Sequence changes in a minibinder against an Actinomycetes N-acetyltransferase

Target, an N-acetyltransferase from Actinomycetes: MDELTGVPDWGRLTWPRTTDRLTLRPATAEDADAMFAYRAIPSVAQWMTKLPTDVESWRSDFDKRSPYALVILLDGEPIGDLFLKTEDAWSQAEVREEAKDVFAEIGWCLAPAHEGKGLATEAVRDLLVACFDGLGLRRVVAHCFADNEPSWRLMERIGMRREAHTVRDTLHRDGQWYDGLTYALLADEWSQR
Starting binder, an 87-residue minibinder: GEDNFTEEDLEYLEQLAQQFPGSEEVMRAFADFMRARRDVAFAEDGFGDHPSALANRGRRMRLRQAHQEFMDALEEAEERLASGELQ

The two are predicted to dock like this:
Amino acid sequence: MDELTGVPDWGRLTWPRTTDRLTLRPATAEDADAMFAYRAIPSVAQWMTKLPTDVESWRSDFDKRSPYALVILLDGEPIGDLFLKTEDAWSQAEVREEAKDVFAEIGWCLAPAHEGKGLATEAVRDLLVACFDGLGLRRVVAHCFADNEPSWRLMERIGMRREAHTVRDTLHRDGQWYDGLTYALLADEWSQR
Amino acid sequence: GEDNFTEEDLEYLEQLAQQFPGSEEVMRAFADFMRARRDVAFAEDGFGDHPSALANRGRRMRLRQAHQEFMDALEEAEERLASGELQ
Repeated sequence: MDELTGVPDWGRLTWPRTTDRLTLRPATAEDADAMFAYRAIPSVAQWMTKLPTDVESWRSDFDKRSPYALVILLDGEPIGDLFLKTEDAWSQAEVREEAKDVFAEIGWCLAPAHEGKGLATEAVRDLLVACFDGLGLRRVVAHCFADNEPSWRLMERIGMRREAHTVRDTLHRDGQWYDGLTYALLADEWSQR
Repeated sequence: GEDNFTEEDLEYLEQLAQQFPGSEEVMRAFADFMRARRDVAFAEDGFGDHPSALANRGRRMRLRQAHQEFMDALEEAEERLASGELQ
């Protein structure tokens, strides 16, 4: 078991975080079953990297996921989660140290029963506050399938820029080849909003 | 290869670091290589939320770069040790 990399420095932030309707906090081992419950729903799982097949396997691997996760709570109920993993920028060799942990990849997942109410947008906006104002990151990226229209529409709504559209480069579990999209936001763009 | 570094390899590098002061560049390059390996492993094991072939390609390119930089640093350090330039 190798050490984890890219774990956000959650200790630099105050927890819990609150928004208009939501509470956000780092995940703990006790969150495994709640996360499994909505991530295993087929309409959610279809867009995710790995299909959660059973709760025992999910629990056994949860400590590899939870350091990167925030739980989204509505009135105390877990309704989804946010993903944040810091990354190194690519750099010339002489400035490698300055490039470490200055970027991040983000993601989000909401239980279907809570969709269509602006809750994911609200959560992701606060995640961006944490990334830029809290952690001082330089750049944030997010990825999705091009067919996942709600996901990329959310990214455009919060001001992220589409940087890549790759054509039929991803094999989906349904046997078809799908396009991928990448969105990004820079600290300078964030500060000018 | 890139996939086969072990605790024994780390012990070798630590012993090398104790032999001469110039070895700190080697240890830094090794740490960078291991960071890049961990990033690829995280994504390939399915712990990232959303698949992206482009992002995975970028991670693999960074791994290749870090591996080469480590090998170059190690070779230079071994040449210096063999030549007597390091104490």

All structures and outcomes reported here are computed, and none has been measured. Enzymes of the target's family transfer an acetyl group from acetyl-CoA to an acceptor molecule. In the starting model, the binder meets the target through its helix 2, its helix 3 and the loop between them. Helix 2 places R35 near the target's acidic D88 and D101, D39 near K85, and F42 against Y68 and F83. The loop, residues 47 to 52, runs past the target's T49 toward H143 and F145. Helix 3 lies near the target's E87, W90, R96, E105 and T166. The site therefore mixes charged patches with aromatic and other nonpolar surface. Each trial below is compared with the current lead, which at first is the starting binder.

Trial 1. The mutations are G48E in the loop and E69I in helix 3. In the current lead, G48 offers only a backbone hydrogen bond to the target's T49, while E69 forms a salt bridge with the target's R96. In the G48E, E69I variant, recognition of the target is predicted to be intact, and the current lead stays. E48 keeps the backbone bond and packs on the target's E105, but its charge sits close to the like charges of E87 and E105. I69 barely meets R96. The lost salt bridge is probably worth little here.

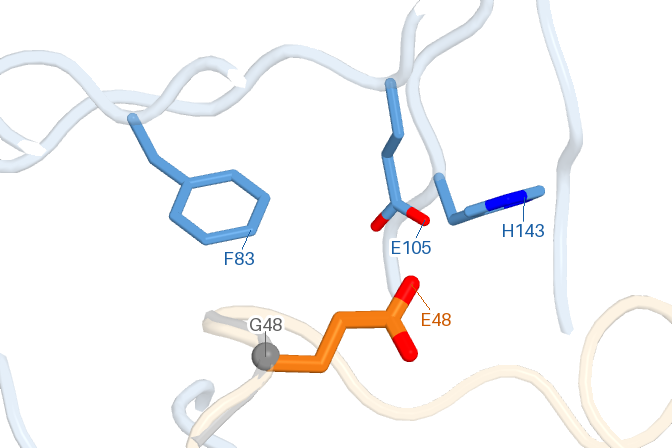
Close-up of G48E, with the old side chain in gray, the new one in orange and the target's F83, E105 and H143 in blue. Throughout, dashed lines are the polar contacts of just the one model drawn; the description keeps to bonds found in a majority of the models.

Trial 2. The mutations are L54T and R59D, both in helix 3. L54 packs on the target's T166, and R59 forms salt bridges with the target's E87 and E105. What L54T and R59D do together, basically, is reduce predicted binding, and the current lead stays. T54 makes only slight contact with T166 and T182, and D59 has no steady partner. A likely reason is charge: an acidic residue cannot pair with the target's glutamates as arginine does. The share due to L54T is not isolated.

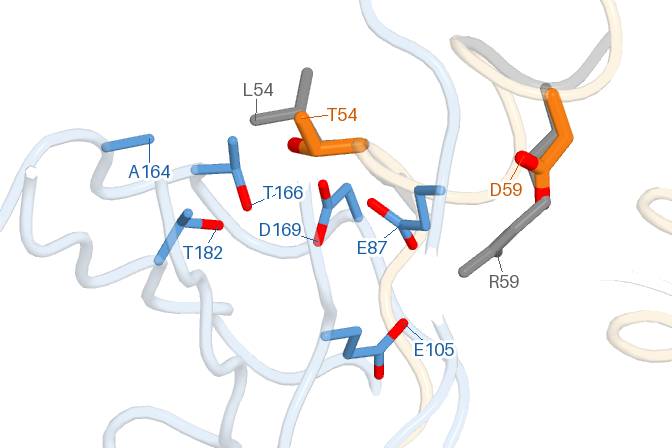
Close-up of L54T and R59D beside the target's E87, E105, T166 and T182.

Trial 3. The mutations are R38M in helix 2 and E69A in helix 3. R38 packs on the target's E3 and T5, and E69 pairs with the target's R96. Predicted binding with R38M and E69A holds, at about the level of the current lead, which is retained. M38 still packs on E3 and T5 and adds L4, whereas A69 touches nothing steadily. Methionine's long, flexible side chain probably replaces the packing that arginine provided.

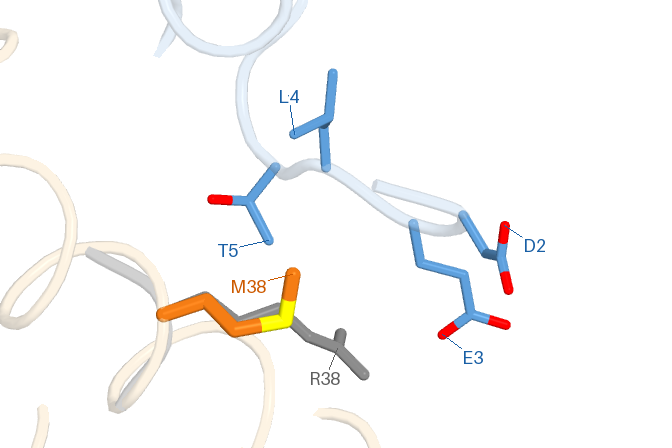
Close-up of R38M beside the target's E3, L4 and T5.

Trial 4. The mutations are D39E in helix 2 and G48L in the loop. D39 forms a salt bridge with the target's K85, and G48 has only its backbone hydrogen bond to T49. In the D39E, G48L variant, recognition of the target is predicted to be better, and this design becomes the current lead. E39 keeps the salt bridge and adds a hydrogen bond to the target's T5. L48 keeps the backbone bond and packs on F83. Leucine's nonpolar side chain plausibly suits that aromatic surface, though the trial does not separate the two mutations.

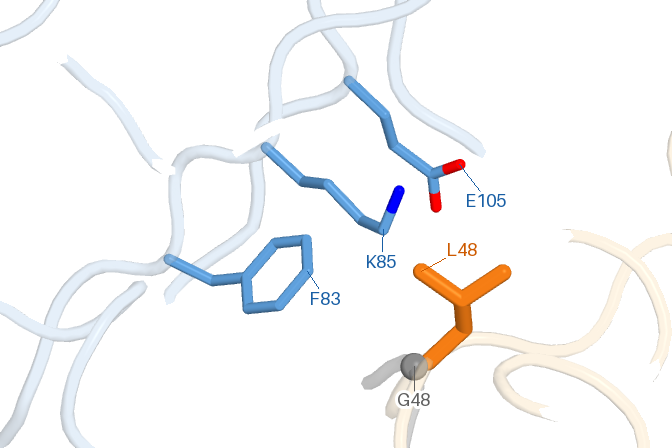
Close-up of G48L beside the target's F83, K85 and E105.

Trial 5. The mutations are L48K and S52E in the loop and R59E in helix 3. L48 packs on the target's F83, S52 packs on H143, and R59 now only grazes E87 and E105. What this trio does, basically, is reduce predicted binding by a large margin, and the current lead stays. The model no longer places the binder reliably, so there are no new contacts to interpret. Repulsion between E59 and the target's nearby glutamates may contribute.

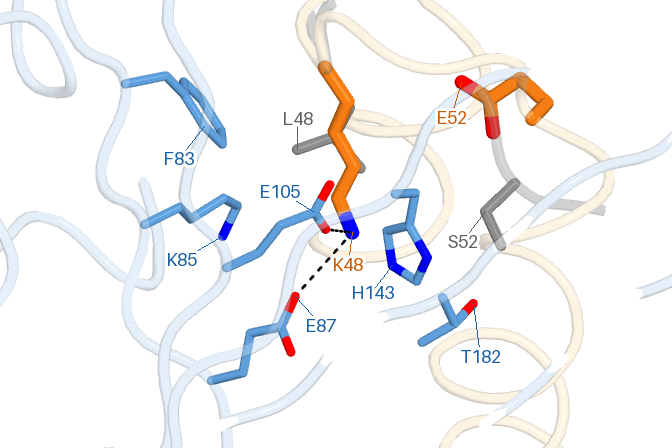
Close-up of L48K and S52E beside the target's F83, E105 and H143.

Trial 6. The mutations are D32N in helix 2 and M61Q in helix 3. D32 forms a salt bridge with the target's K100 but lies close to the like charge of E97, and M61 packs on the target's W90. Predicted binding with D32N and M61Q holds, and the current lead stays. N32 keeps a hydrogen bond to K100, while Q61 has no steady contact. Asparagine is uncharged but still polar, which probably preserves enough of the link to K100.

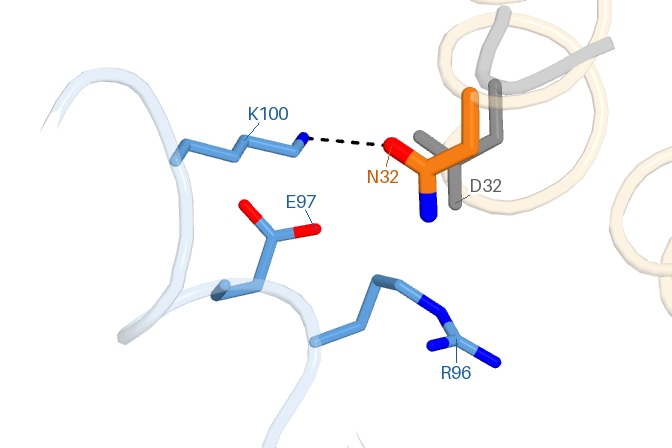
Close-up of D32N beside the target's R96, E97 and K100.

Trial 7. The mutations are D49I and P51S in the loop and A53Y at the start of helix 3. D49 forms salt bridges with the target's R39 and R65, P51 packs on T49 and F145, and A53 packs on D169. In this variant, recognition of the target is predicted to be far poorer, and the current lead stays. I49 packs on F83 without the salt bridges, S51 keeps only a backbone hydrogen bond to T49, and Y53 still meets D169. Serine is smaller and more polar than proline, so lost packing at position 51 may contribute.

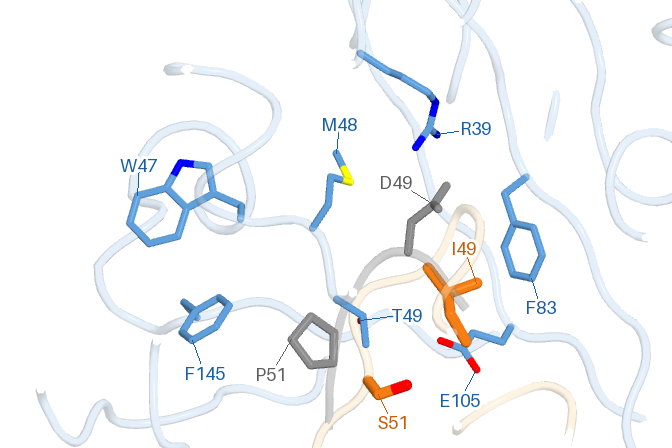
Close-up of D49I and P51S beside the target's R39, T49, F83 and F145.

Trial 8. The mutations are E39D in helix 2 and L48Y and D49G in the loop. E39 bonds to the target's T5 and K85, L48 packs on F83, and D49 pairs with R39 and R65. What the three do, basically, is reduce predicted binding severely, and the current lead stays. D39 keeps both partners, and Y48 gains broad contact with R39, R65, Y68, A69 and F83. G49 has almost none. Glycine lacks a side chain and loosens a loop, which may be part of the cause.

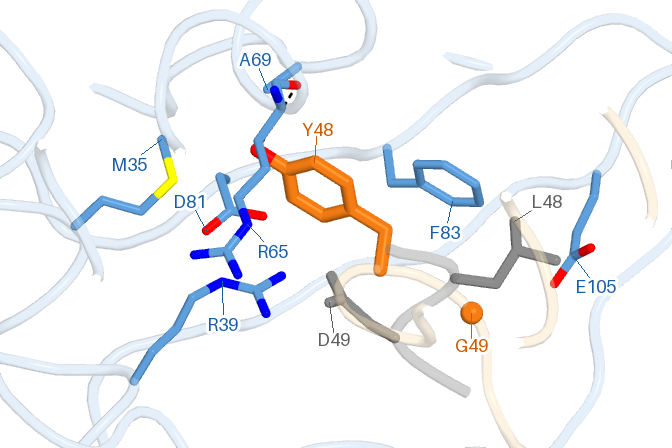
Close-up of L48Y and D49G beside the target's R39, R65, A69 and F83.

Trial 9. The mutations are M34V in helix 2 and D49H and S52M in the loop. M34 has no steady target contact, D49 pairs with the target's R39 and R65, and S52 packs on H143. Predicted binding with these mutations worsens greatly, and the current lead stays. Yet H49 hydrogen-bonds to R39 and packs on M48, F83, G107, W108 and C109, and M52 touches H143 and G180. The contacts do not explain the loss.

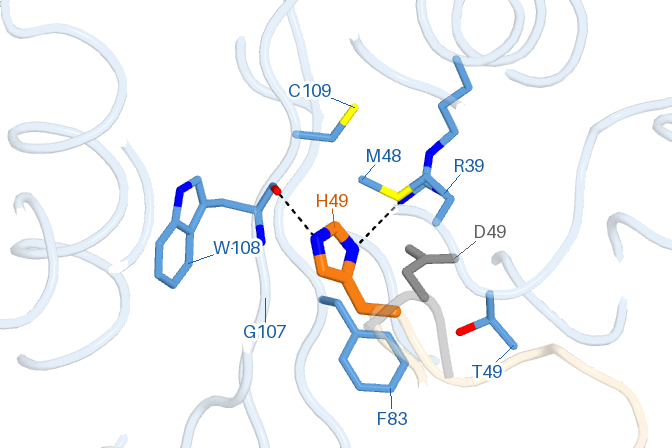
Close-up of D49H beside the target's R39, F83, G107 and W108.

Trial 10. The mutations are D49P in the loop and G58R and A66Q in helix 3. D49 holds its salt bridges with the target's R39 and R65, G58 grazes W90, and A66 touches nothing steadily. In the D49P, G58R, A66Q variant, recognition of the target is predicted to be better, and this design becomes the current lead. P49 gives up the salt bridges, keeps a backbone hydrogen bond to T49 and packs on F83 and G107. R58 still only grazes W90, and Q66 packs on R96. Proline's rigidity may help hold the loop in shape, but no single mutation can be credited.

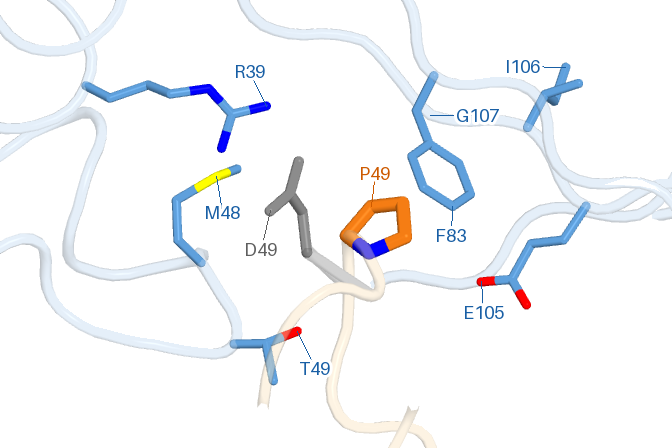
Close-up of D49P beside the target's R39, T49, F83 and G107.

Trial 11. The mutations are F47L and H50F, both in the loop. F47 packs on the target's D61, K64 and R65, and H50 packs on H143, C144 and F145. What F47L and H50F do, basically, is leave predicted binding about as it was, and the current lead stays. L47 keeps K64 and R65, and F50 keeps all three of its partners and adds G180. Both replacements can still pack through nonpolar side chains, which probably explains the small effect.

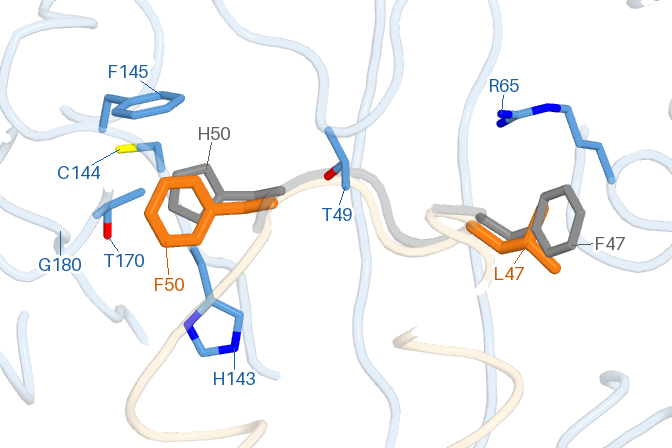
Close-up of H50F and F47L beside the target's R65, H143, C144 and F145.

Trial 12. The mutations are D32N and E39D in helix 2 and H50F in the loop. D32 pairs with the target's K100, E39 bonds to T5 and K85, and H50 packs on H143, C144 and F145. Predicted binding with the three holds, and the current lead stays. N32 hydrogen-bonds to K100, D39 keeps both partners, and F50 now packs on M48, G107, W108 and H143. Aspartate and glutamate carry the same charge, which probably makes position 39 forgiving.

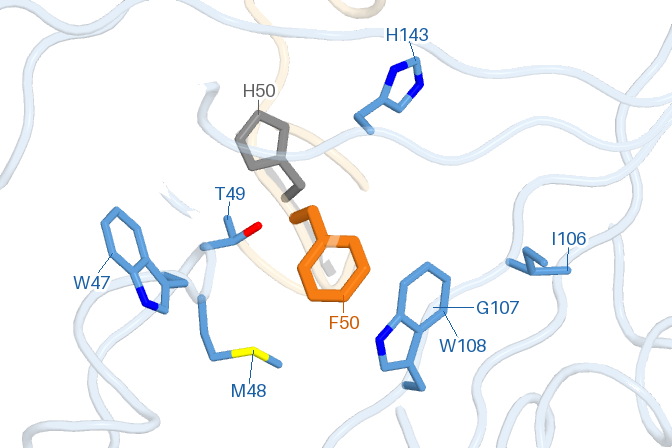
Close-up of H50F beside the target's M48, G107, W108 and H143.

Trial 13. The mutations are R35M and R38F in helix 2 and M61L in helix 3. R35 forms salt bridges with the target's D88 and D101, R38 packs on E3 and T5, and M61 packs on W90. In this variant, recognition of the target is predicted to be poorer, and the current lead stays. M35 packs on T5, F38 on L4 and T5, and L61 barely reaches W90. Uncharged methionine cannot replace arginine's salt bridges, a likely contributor.

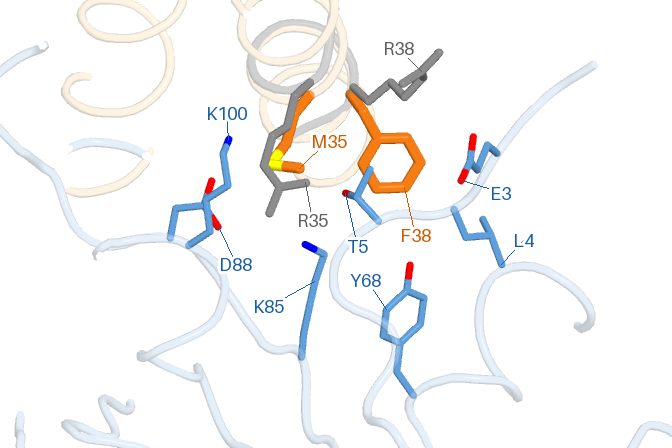
Close-up of R38F and R35M beside the target's L4, T5, D88 and K100.

Trial 14. The mutations are D32G, E39D and F42I, all in helix 2. D32 pairs with the target's K100, E39 bonds to T5 and K85, and F42 packs on Y68, F83 and K85. What they do, basically, is reduce predicted binding by a wide margin, and the current lead stays. G32 touches nothing steadily, D39 keeps only K85, and I42 loses Y68 and F83. Isoleucine is smaller than phenylalanine and not aromatic, so it probably fills this part of the site less well.

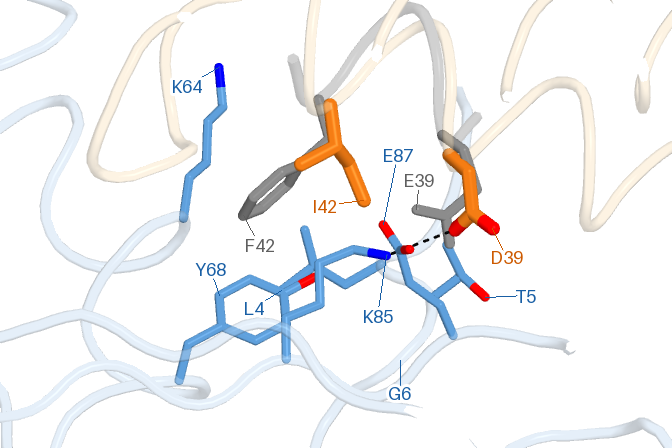
Close-up of F42I and E39D beside the target's T5, Y68 and K85.

Trial 15. The mutations are D32N in helix 2 and M61P in helix 3. D32 pairs with the target's K100, and M61 packs on W90. Predicted binding with D32N and M61P worsens greatly, and the current lead stays. N32 again hydrogen-bonds to K100, while P61 has no steady contact. Because D32N also appears in two trials with little change, suspicion falls on M61P; proline tends to disrupt a helix.

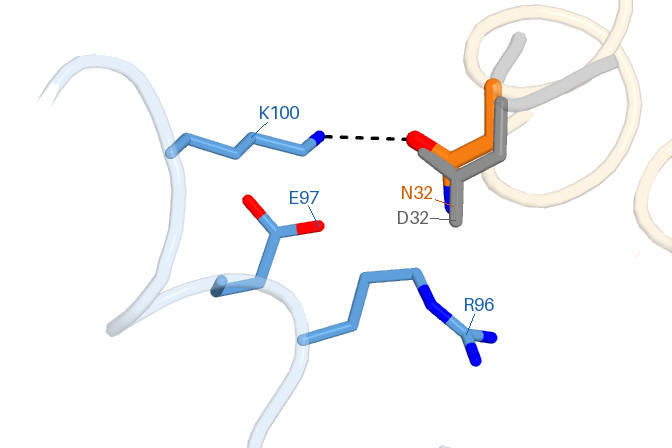
Close-up of D32N beside the target's R96, E97 and K100.

The best design overall is the lead from trial 10, which carries D39E, G48L, D49P, G58R and A66Q and is predicted to bind far better than the starting binder.

Final binder: GEDNFTEEDLEYLEQLAQQFPGSEEVMRAFADFMRARREVAFAEDGFLPHPSALANRRRRMRLRQQHQEFMDALEEAEERLASGELQ

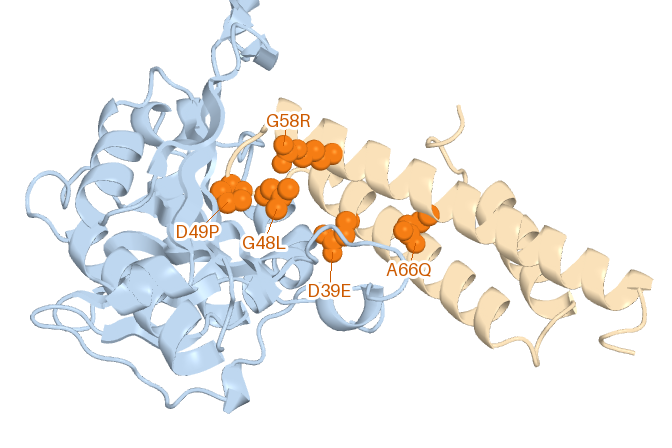
The whole final complex, with the target in pale blue, the binder in pale orange and the side chains that differ from the start as orange spheres.

The predictions favor a binder that matches the target's charged patches and covers its nonpolar surface. On helix 2, position 35 appears to need a basic side chain for the target's D88 and D101, and position 42 a large aromatic one for Y68 and F83. An acidic residue at position 39 suits K85, and either length can serve. In the loop, leucine at 48 and proline at 49 are the favored pair against F83. Lysine or tyrosine at 48, and isoleucine, glycine or histidine at 49, appear only in much weaker designs, always alongside other mutations. On helix 3, arginine at 59 faces the target's E87 and E105, and acidic replacements there are best avoided, as is proline at 61.

Other positions look more forgiving. Asparagine can stand in at 32, methionine at 38, leucine at 47, phenylalanine at 50, and alanine or isoleucine at 69. Positions 51 to 54 remain unresolved, because their mutations occur only within losing combinations. Contact alone is a poor guide: histidine at 49 gains many contacts in a much weaker design, while proline gives up two salt bridges in a stronger one.